Engineer: What surface does this minibinder cover on Burkholderia acyl carrier protein?

The target is: MADSSSTRLDALDIDAVVRRLQQHSGDIVFEQRVSIPEADVLCCRYKGERFNVKFDLDYGVFVDRVGELSDEDIAEIVGWLTAV

The 93-residue starting binder is: PSKEMRQRFSLGIHQIDDKTFLEVMKVWDEKGGKMSEEELFKLGEKLYMEKLRELLKEKGLPSEELAKKITKERMKIVMAMIKLEVEAKKAAQ

In silico complex, binder last:
């Protein structure tokens, strides 16, 4: 299922997301930002497993599972990125 | 094209990014990690083009020129992901 590996976020700006990732650096490792005209990708790890935060001009902002992260792990990440 | 159509197309593109990455890493593993960056790129580009042609055909927009243009940009993302994974697996040895 196309949506099983990705979770959409409310409209967040990329600098705010980078700051939130850095605030959780004890848990999340921010490895690289890749930019092309239509999208930005923040390459990250949690518990040694890869995930991305993607910013797309048309689709918006979403968390994208790459490694073997559980649904619970993704929910924790999303919670940290969307916390007030 | 409608906003919904653009969003669905963009989602399809991101799925092709991820699927291409995973398939390249599978081949890299199968070959014992003995693939050059150029070999990884050429494999990724081939696989990306195959998937993108299918997506464009499904959307009624078959175009080799458009497929090549999109693949060229998106391979920047795919190769960044490949390099990170290769570096991580080498560091773990």
């Amino acid at each position: 299922m196309a949506d099983s590996s990705s979770t959409r976020l409310d409209a967040l700006d990329i600098d705010a997301v980078v700051r939130r990732l850095q605030q959780h650096s004890g848990d999340i490792v921010f490895e690289q930002r890749v930019s092309i005209p239509e999208a930005d990708v923040l390459c990250c790890r949690y518990k040694g497993e890869r995930f991305n935060v993607k910013f797309d001009l048309d689709y918006g902002v979403f968390v994208d599972r790459v490694g073997e992260l559980s649904d619970e792990d993704i929910a924790e990440i999303v919670g940290w990125l969307t916390a007030v | 094209p409608s906003k919904e159509m653009r969003q669905r197309f963009s989602l399809g593109i991101h799925q092709i990014d991820d699927k291409t990455f995973l398939e390249v890493m599978k081949v890299w593993d199968e070959k014992g990690g003995k693939m050059s960056e150029e070999e990884l790129f050429k494999l990724g580009e081939k696989l990306y083009m195959e998937k993108l042609r299918e997506l464009l055909k499904e959307k009624g927009l078959p175009s080799e020129e458009l497929a090549k243009k999109i693949t060229k940009e998106r391979m920047k993302i795919v190769m960044a992901m490949i390099k990170l994974e290769v570096e991580a697996k080498k560091a773990a040895q």

Analyst: It covers several strands and their adjoining loops. Binder helix 1 lies over the target's Lys54, Asp56, Asp58, Tyr59 and Phe62, while helix 3 meets its Val34, Ile36, Val41, Cys43 and Arg45. Every structure here, and every gain, loss or tie, is computed rather than measured.

Engineer: How do the binder mutations Leu11Arg and Ala88Leu affect recognition of the target?

Analyst: Predicted recognition suffers badly. In helix 1, Leu11 rests against the target's Tyr59, whereas Arg11 meets Phe62. The binder shifts, and its Arg6 and Gln7 lose their bonds to target Asp58. Position 88, in helix 3, only grazes the target either way. The disturbed loop contacts may explain the loss.

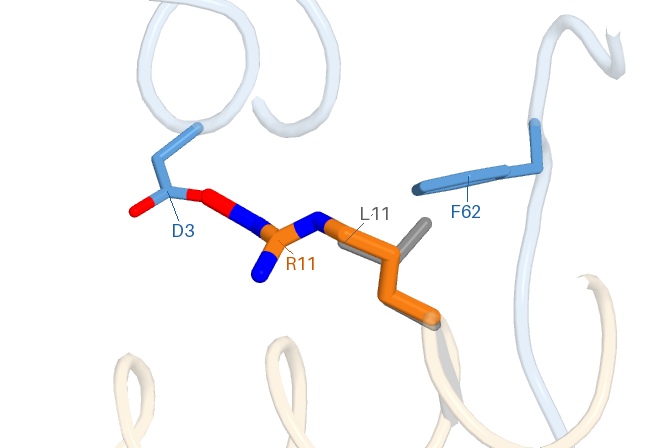
Leu11Arg is shown with the old side chain in gray, the new in orange, and target Asp3 and Phe62 in blue. Throughout, dashed lines are the polar contacts of just the one model drawn; only those that persist from model to model count as bonds in the text.

Engineer: If the starting design acquires Arg6Gln and Leu11Met, which way does binding move?

Analyst: Downward, the predictions say. Gln6 gives up the salt bridge to target Asp58, and Met11 trades the target's Tyr59 for Phe62. The binder again shifts, and its His14 loses a hydrogen bond to target Asp56. Either mutation could be responsible.

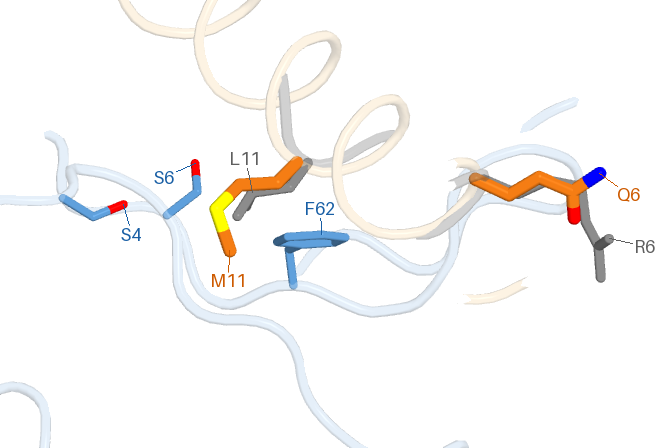
Arg6Gln and Leu11Met appear with target Ser4, Ser6 and Phe62.

Engineer: Would Arg6Glu with Asp18Leu hurt how the binder sticks?

Analyst: Yes, it's predicted to hurt greatly, leaving no reliable bound arrangement. Both original helix 1 residues form salt bridges, Arg6 with target Asp58 and Asp18 with target Lys54. Reversing one charge and erasing the other presumably breaks both.

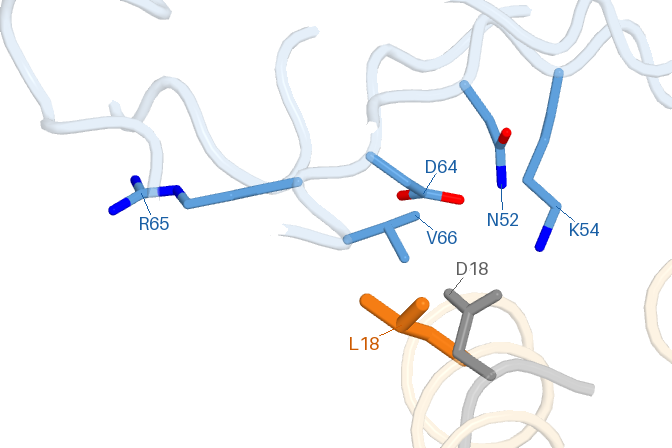
Asp18Leu is shown with target Asn52, Lys54 and Asp64.

Engineer: Are Asp18Glu and Lys76Asn likely to make it stickier?

Analyst: No, it's expected to be far less sticky. Glu18 keeps the bridge to target Lys54 and adds a hydrogen bond to Asn52, but remains near the target's acidic Asp64. In helix 3, the shorter Asn76 loses most of lysine's packing against target Ile36. The mutant may sacrifice packing without relieving repulsion.

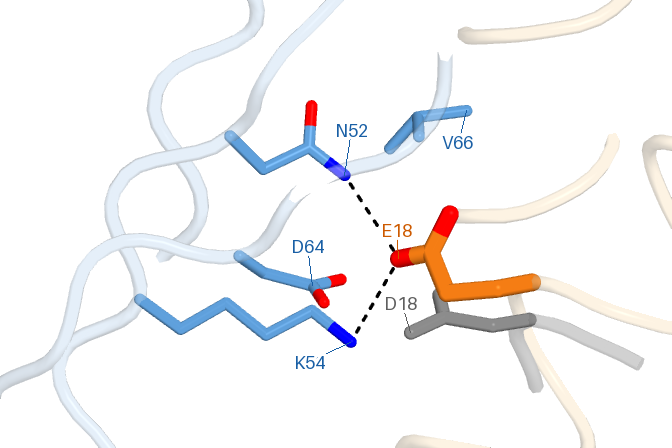
Asp18Glu appears with target Asn52, Lys54 and Asp64.

Engineer: Asp18Asn with Glu65Gly would impair recognition. True?

Analyst: Not true; predicted recognition improves, and this becomes the working design. Neutral Asn18 hydrogen-bonds to target Asp64, which aspartate probably repels, while binder Asp17 takes over the bridge to target Lys54. Binder Met81 also gains packing against target Arg50. Position 65, in helix 3, makes no lasting contact before or after, though this pair alone cannot assign credit.

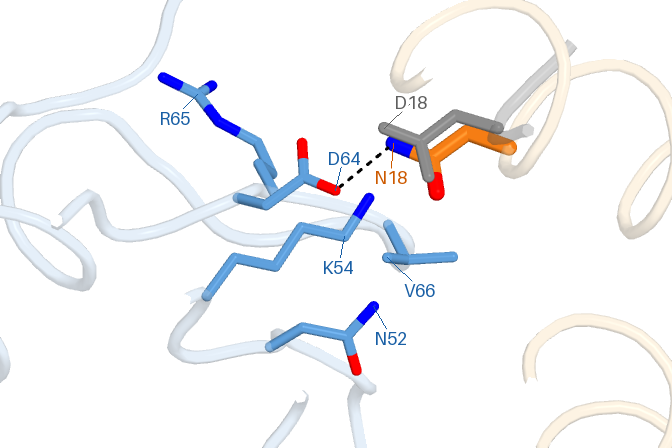
Asp18Asn is drawn with target Asn52, Lys54 and Asp64.

Engineer: With Leu22Val and Ala80Glu added, is binding tightened or loosened?

Analyst: Greatly loosened in the prediction, with no convincing placement of the binder. Leu22 in helix 1 only brushes target Val66, and Ala80 in helix 3 lies lightly against target Gln32 and Val34. A larger, charged glutamate may fit poorly beside Val34, although Val22 could contribute.

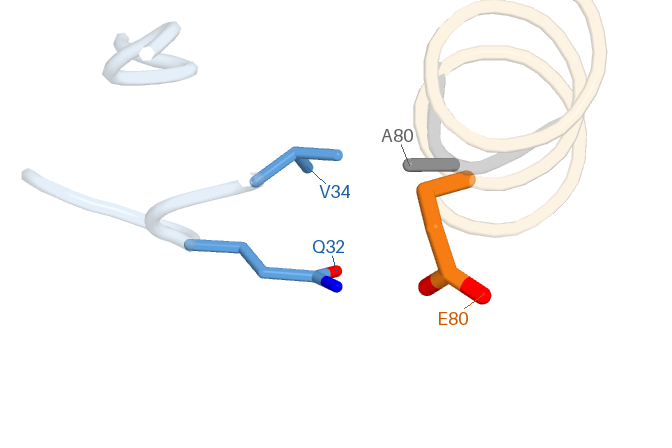
Ala80Glu is shown beside target Gln32 and Val34.

Engineer: What do Met81Gln and Leu84Asp do to recognition?

Analyst: Modelled recognition suffers severely, and the binder's position becomes uncertain. In helix 3, Met81 lies against target Arg50, and Leu84 against target Glu31 and Cys43. Polar replacements probably spoil that packing, and Asp84 would bring a negative charge toward Glu31.

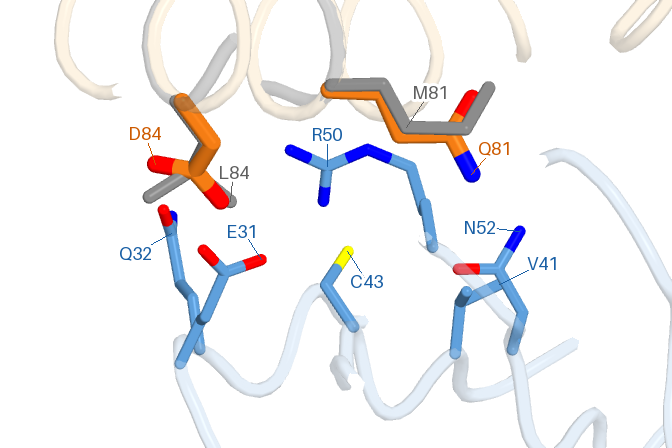
Met81Gln and Leu84Asp appear with target Glu31, Cys43 and Arg50.

Engineer: Suppose the working design takes Glu85Asp and Ala88Leu. Where does binding go?

Analyst: Sharply downward, by prediction. Glu85 in helix 3 bridges the target's Arg45 and Arg50, but the shorter Asp85 hardly reaches Arg50. Binder Phe21 and Met81 also lose their packing on that arginine, while Leu88 merely skims target Glu31. Reach may matter as well as charge, though Leu88 could share the blame.

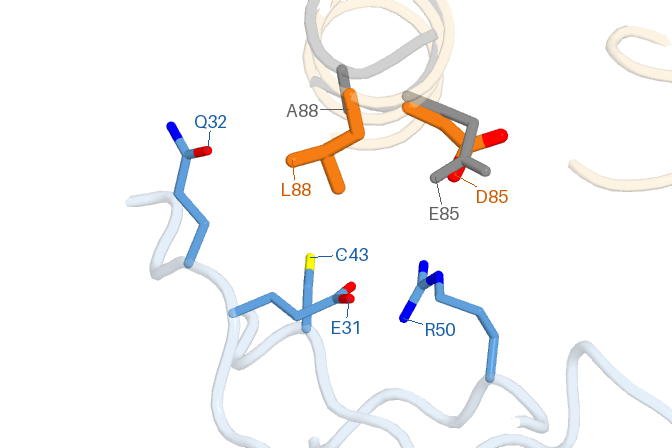
Glu85Asp and Ala88Leu are drawn with target Glu31 and Arg50.

Engineer: Would Leu11Gln and Glu85Pro hurt the binder's hold?

Analyst: Yes, heavy damage is predicted, and no dependable complex emerges. The mutations remove the leucine against target Tyr59 and the acid pairing with target Arg45 and Arg50. Proline may also distort helix 3.

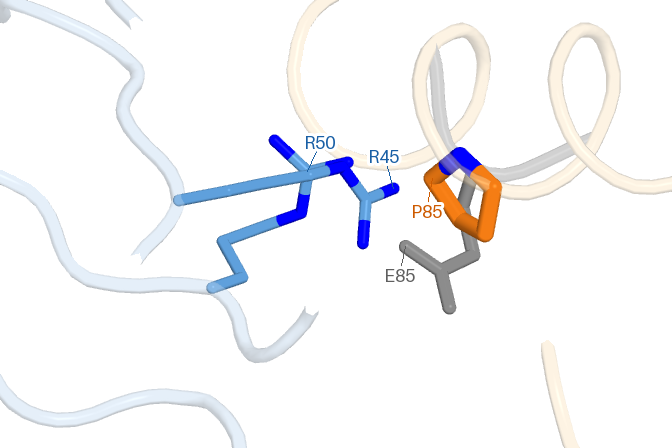
Glu85Pro is shown with target Arg45 and Arg50.

Engineer: Is Asn18Asp alone likely to make the binder stickier?

Analyst: No, it's computed to be much less sticky, with no trustworthy docking position. Restoring aspartate replaces a hydrogen-bond donor to target Asp64 with a like charge. Because Gly65 stays, this isolates the value of Asn18 in the working design.

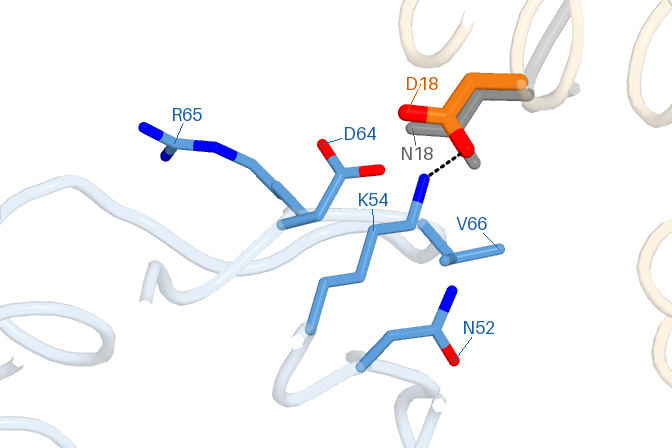
Asn18Asp appears with target Lys54, Asp64 and Val66.

Engineer: Ser10Glu with Gln15Glu would impair recognition. Is that so?

Analyst: No, predicted recognition stays about level, and neither is carried forward. In helix 1, Ser10 hydrogen-bonds to target Asp56, whereas Glu10 sits near the like charges of Asp56 and Asp58. Position 15 has no regular partner either way. Binder Asn18 gains a hydrogen bond to the backbone of target Arg65, which might compensate, but the contacts don't fully explain the tolerance.

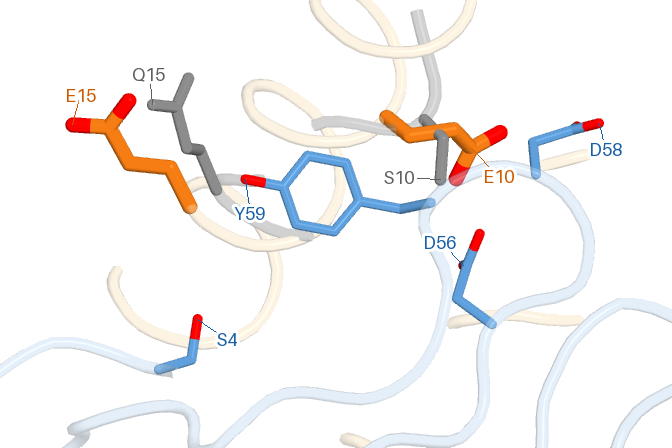
Ser10Glu and Gln15Glu are shown with target Asp56, Asp58 and Tyr59.

Engineer: Do Leu11Arg and Glu85His tighten or loosen binding?

Analyst: They're expected to loosen it considerably. Arg11 gives up the packing on target Tyr59 for glancing contact with Ser6 and Phe62. His85 loses both salt bridges and only brushes target Arg50. Each helix seems to lose an anchor.

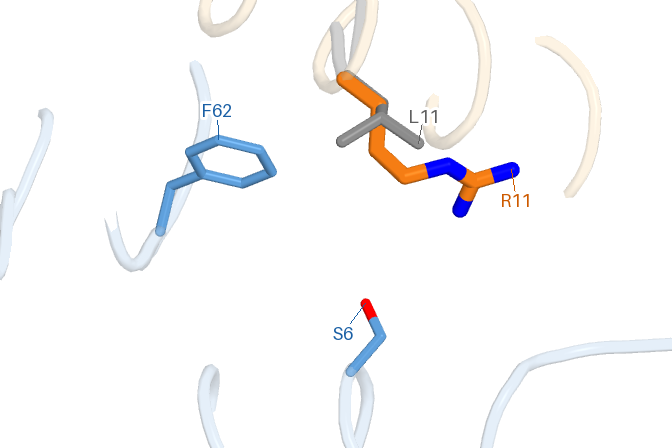
Leu11Arg is drawn with target Ser6 and Phe62.

Engineer: Can you explain the effect of Ser10Arg and Glu73Gln on recognition?

Analyst: Computed recognition improves, and both join the working design. Where serine offers a hydrogen bond, Arg10 forms salt bridges with target Glu38 and Asp56 and lies against Asp58 and Tyr59. A long, positive side chain plausibly suits this acidic patch. In helix 3, Gln73 settles against target Pro37 and removes a negative charge near Glu38, so either mutation may help.

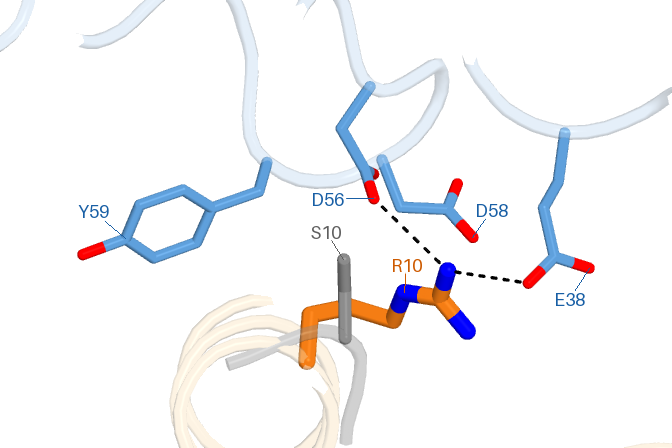
Ser10Arg appears with target Glu38, Asp56, Asp58 and Tyr59.

Engineer: If that design acquires Leu84Pro and Glu85Asn, which way does binding move?

Analyst: Downward, as modelled. Pro84 keeps contact with target Glu31 but loses Gln32 and Cys43, and may strain the helix. Asn85 replaces the salt bridges with a hydrogen bond to target Arg45. New contacts from binder Met81 to target Arg50 and Val66 apparently don't make up the difference.

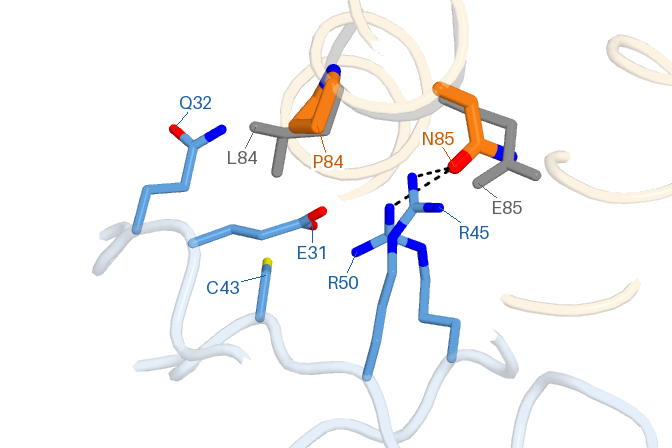
Leu84Pro and Glu85Asn are shown with target Glu31, Cys43, Arg45 and Arg50.

Engineer: Would Arg74Asn hurt how the binder sticks?

Analyst: No, it's actually predicted to help, and it enters the working design. Arg74 in helix 3 leans on target Ile36 and bridges Glu38, but also sits near the target's positive Lys54. Asn74 only grazes Ile36. Meanwhile binder Arg6 gains packing on target Asp58, and Arg10 on target Glu38 and Asp56 while leaving Tyr59. Less repulsion and a closer fit at the acidic patch may outweigh the lost bridge.

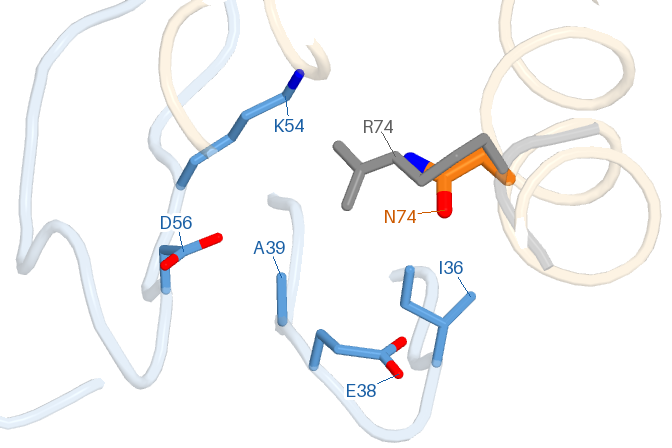
Arg74Asn is drawn with target Ile36, Glu38 and Lys54.

Engineer: With Glu4Pro and Arg10Trp, is binding tighter or looser?

Analyst: Looser, by prediction. Trp10 still lies against target Glu38 and Asp58, and hydrogen-bonds to the latter, but loses the salt bridge to Asp56. That suggests bulk cannot replace the charge. Position 4 makes no consistent target contact, though proline could affect helix 1.

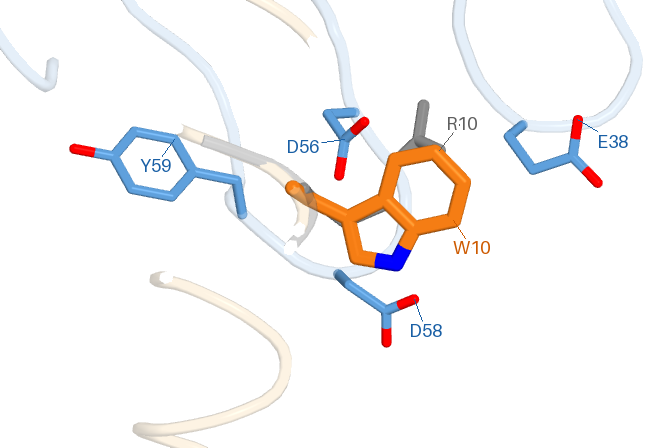
Arg10Trp appears with target Glu38, Asp56 and Asp58.

Engineer: How does recognition respond to Arg6His and Arg10Gln?

Analyst: It's predicted to suffer. His6 stays against target Asp58 with a hydrogen bond in place of the salt bridge, and Gln10 scarcely reaches target Asp56, Asp58 and Tyr59. Losing both positive charges probably weakens the match to this patch.

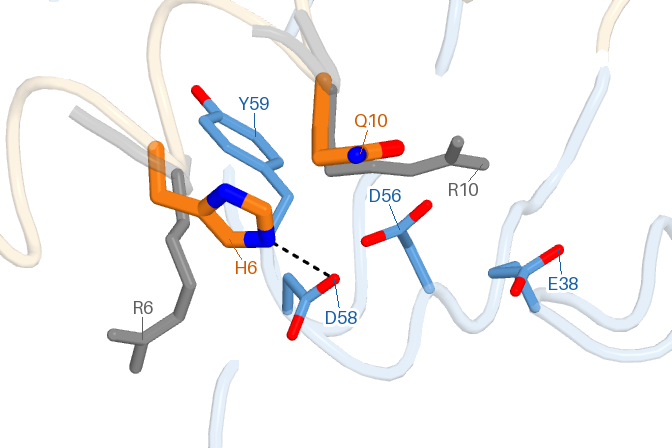
Arg6His and Arg10Gln are shown with target Asp56, Asp58 and Tyr59.

Engineer: Is Phe21Ile likely to make the binder stickier?

Analyst: No, it's expected to be less sticky. Phe21 in helix 1 rests on target Arg50 and Val66, while Ile21 finds no stable partner. Binder His14, Asn18 and Gln73 lose some packing too, although Met81 and Leu84 gain some. The aromatic ring seems to span a gap that isoleucine cannot.

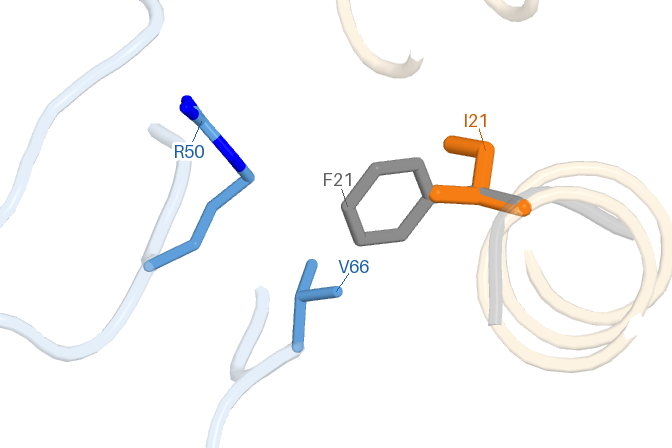
Phe21Ile is drawn with target Arg50 and Val66.

Engineer: Which design comes out best overall?

Analyst: The one carrying Ser10Arg, Asp18Asn, Glu65Gly, Glu73Gln and Arg74Asn. It is predicted to be far better than the start, with a confidently modelled interface.

Its sequence is: PSKEMRQRFRLGIHQIDNKTFLEVMKVWDEKGGKMSEEELFKLGEKLYMEKLRELLKEKGLPSEGLAKKITKQNMKIVMAMIKLEVEAKKAAQ

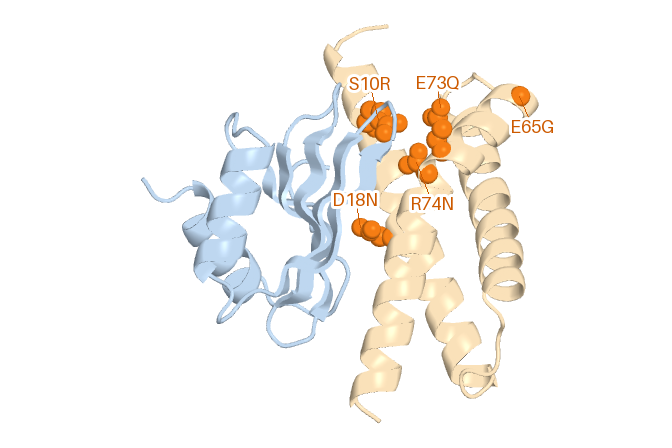
The whole complex shows the target in pale blue and the final binder in pale orange, with side chains that differ from the start as orange spheres.

Engineer: So what does this target want from a binder?

Analyst: On helix 1, the predictions favor arginines at 6 and 10, facing the target's Glu38, Asp56 and Asp58, and leucine at 11 against its Tyr59. Single mutations support neutral, hydrogen-bonding Asn18 beside target Asp64 and aromatic Phe21 over target Arg50 and Val66. On helix 3, they favor a small, neutral Asn74. Paired mutations point less directly to Lys76 packing against target Ile36, hydrophobic side chains at 81 and 84, and a glutamate at 85 that reaches target Arg50. Binder Gln7, His14, Asp17 and Ile77 also carry the interface but are untested.

The predictions argue against an acid at binder position 18 and, less certainly, against acids at 6, 80 or 84, prolines in the contacting stretch of helix 3, and replacing Leu11 or Glu85. They also favor checking a salt bridge's neighbors: Asp18 and Arg74 each form one while sitting near a like charge on the target, and both positions fare better as asparagine.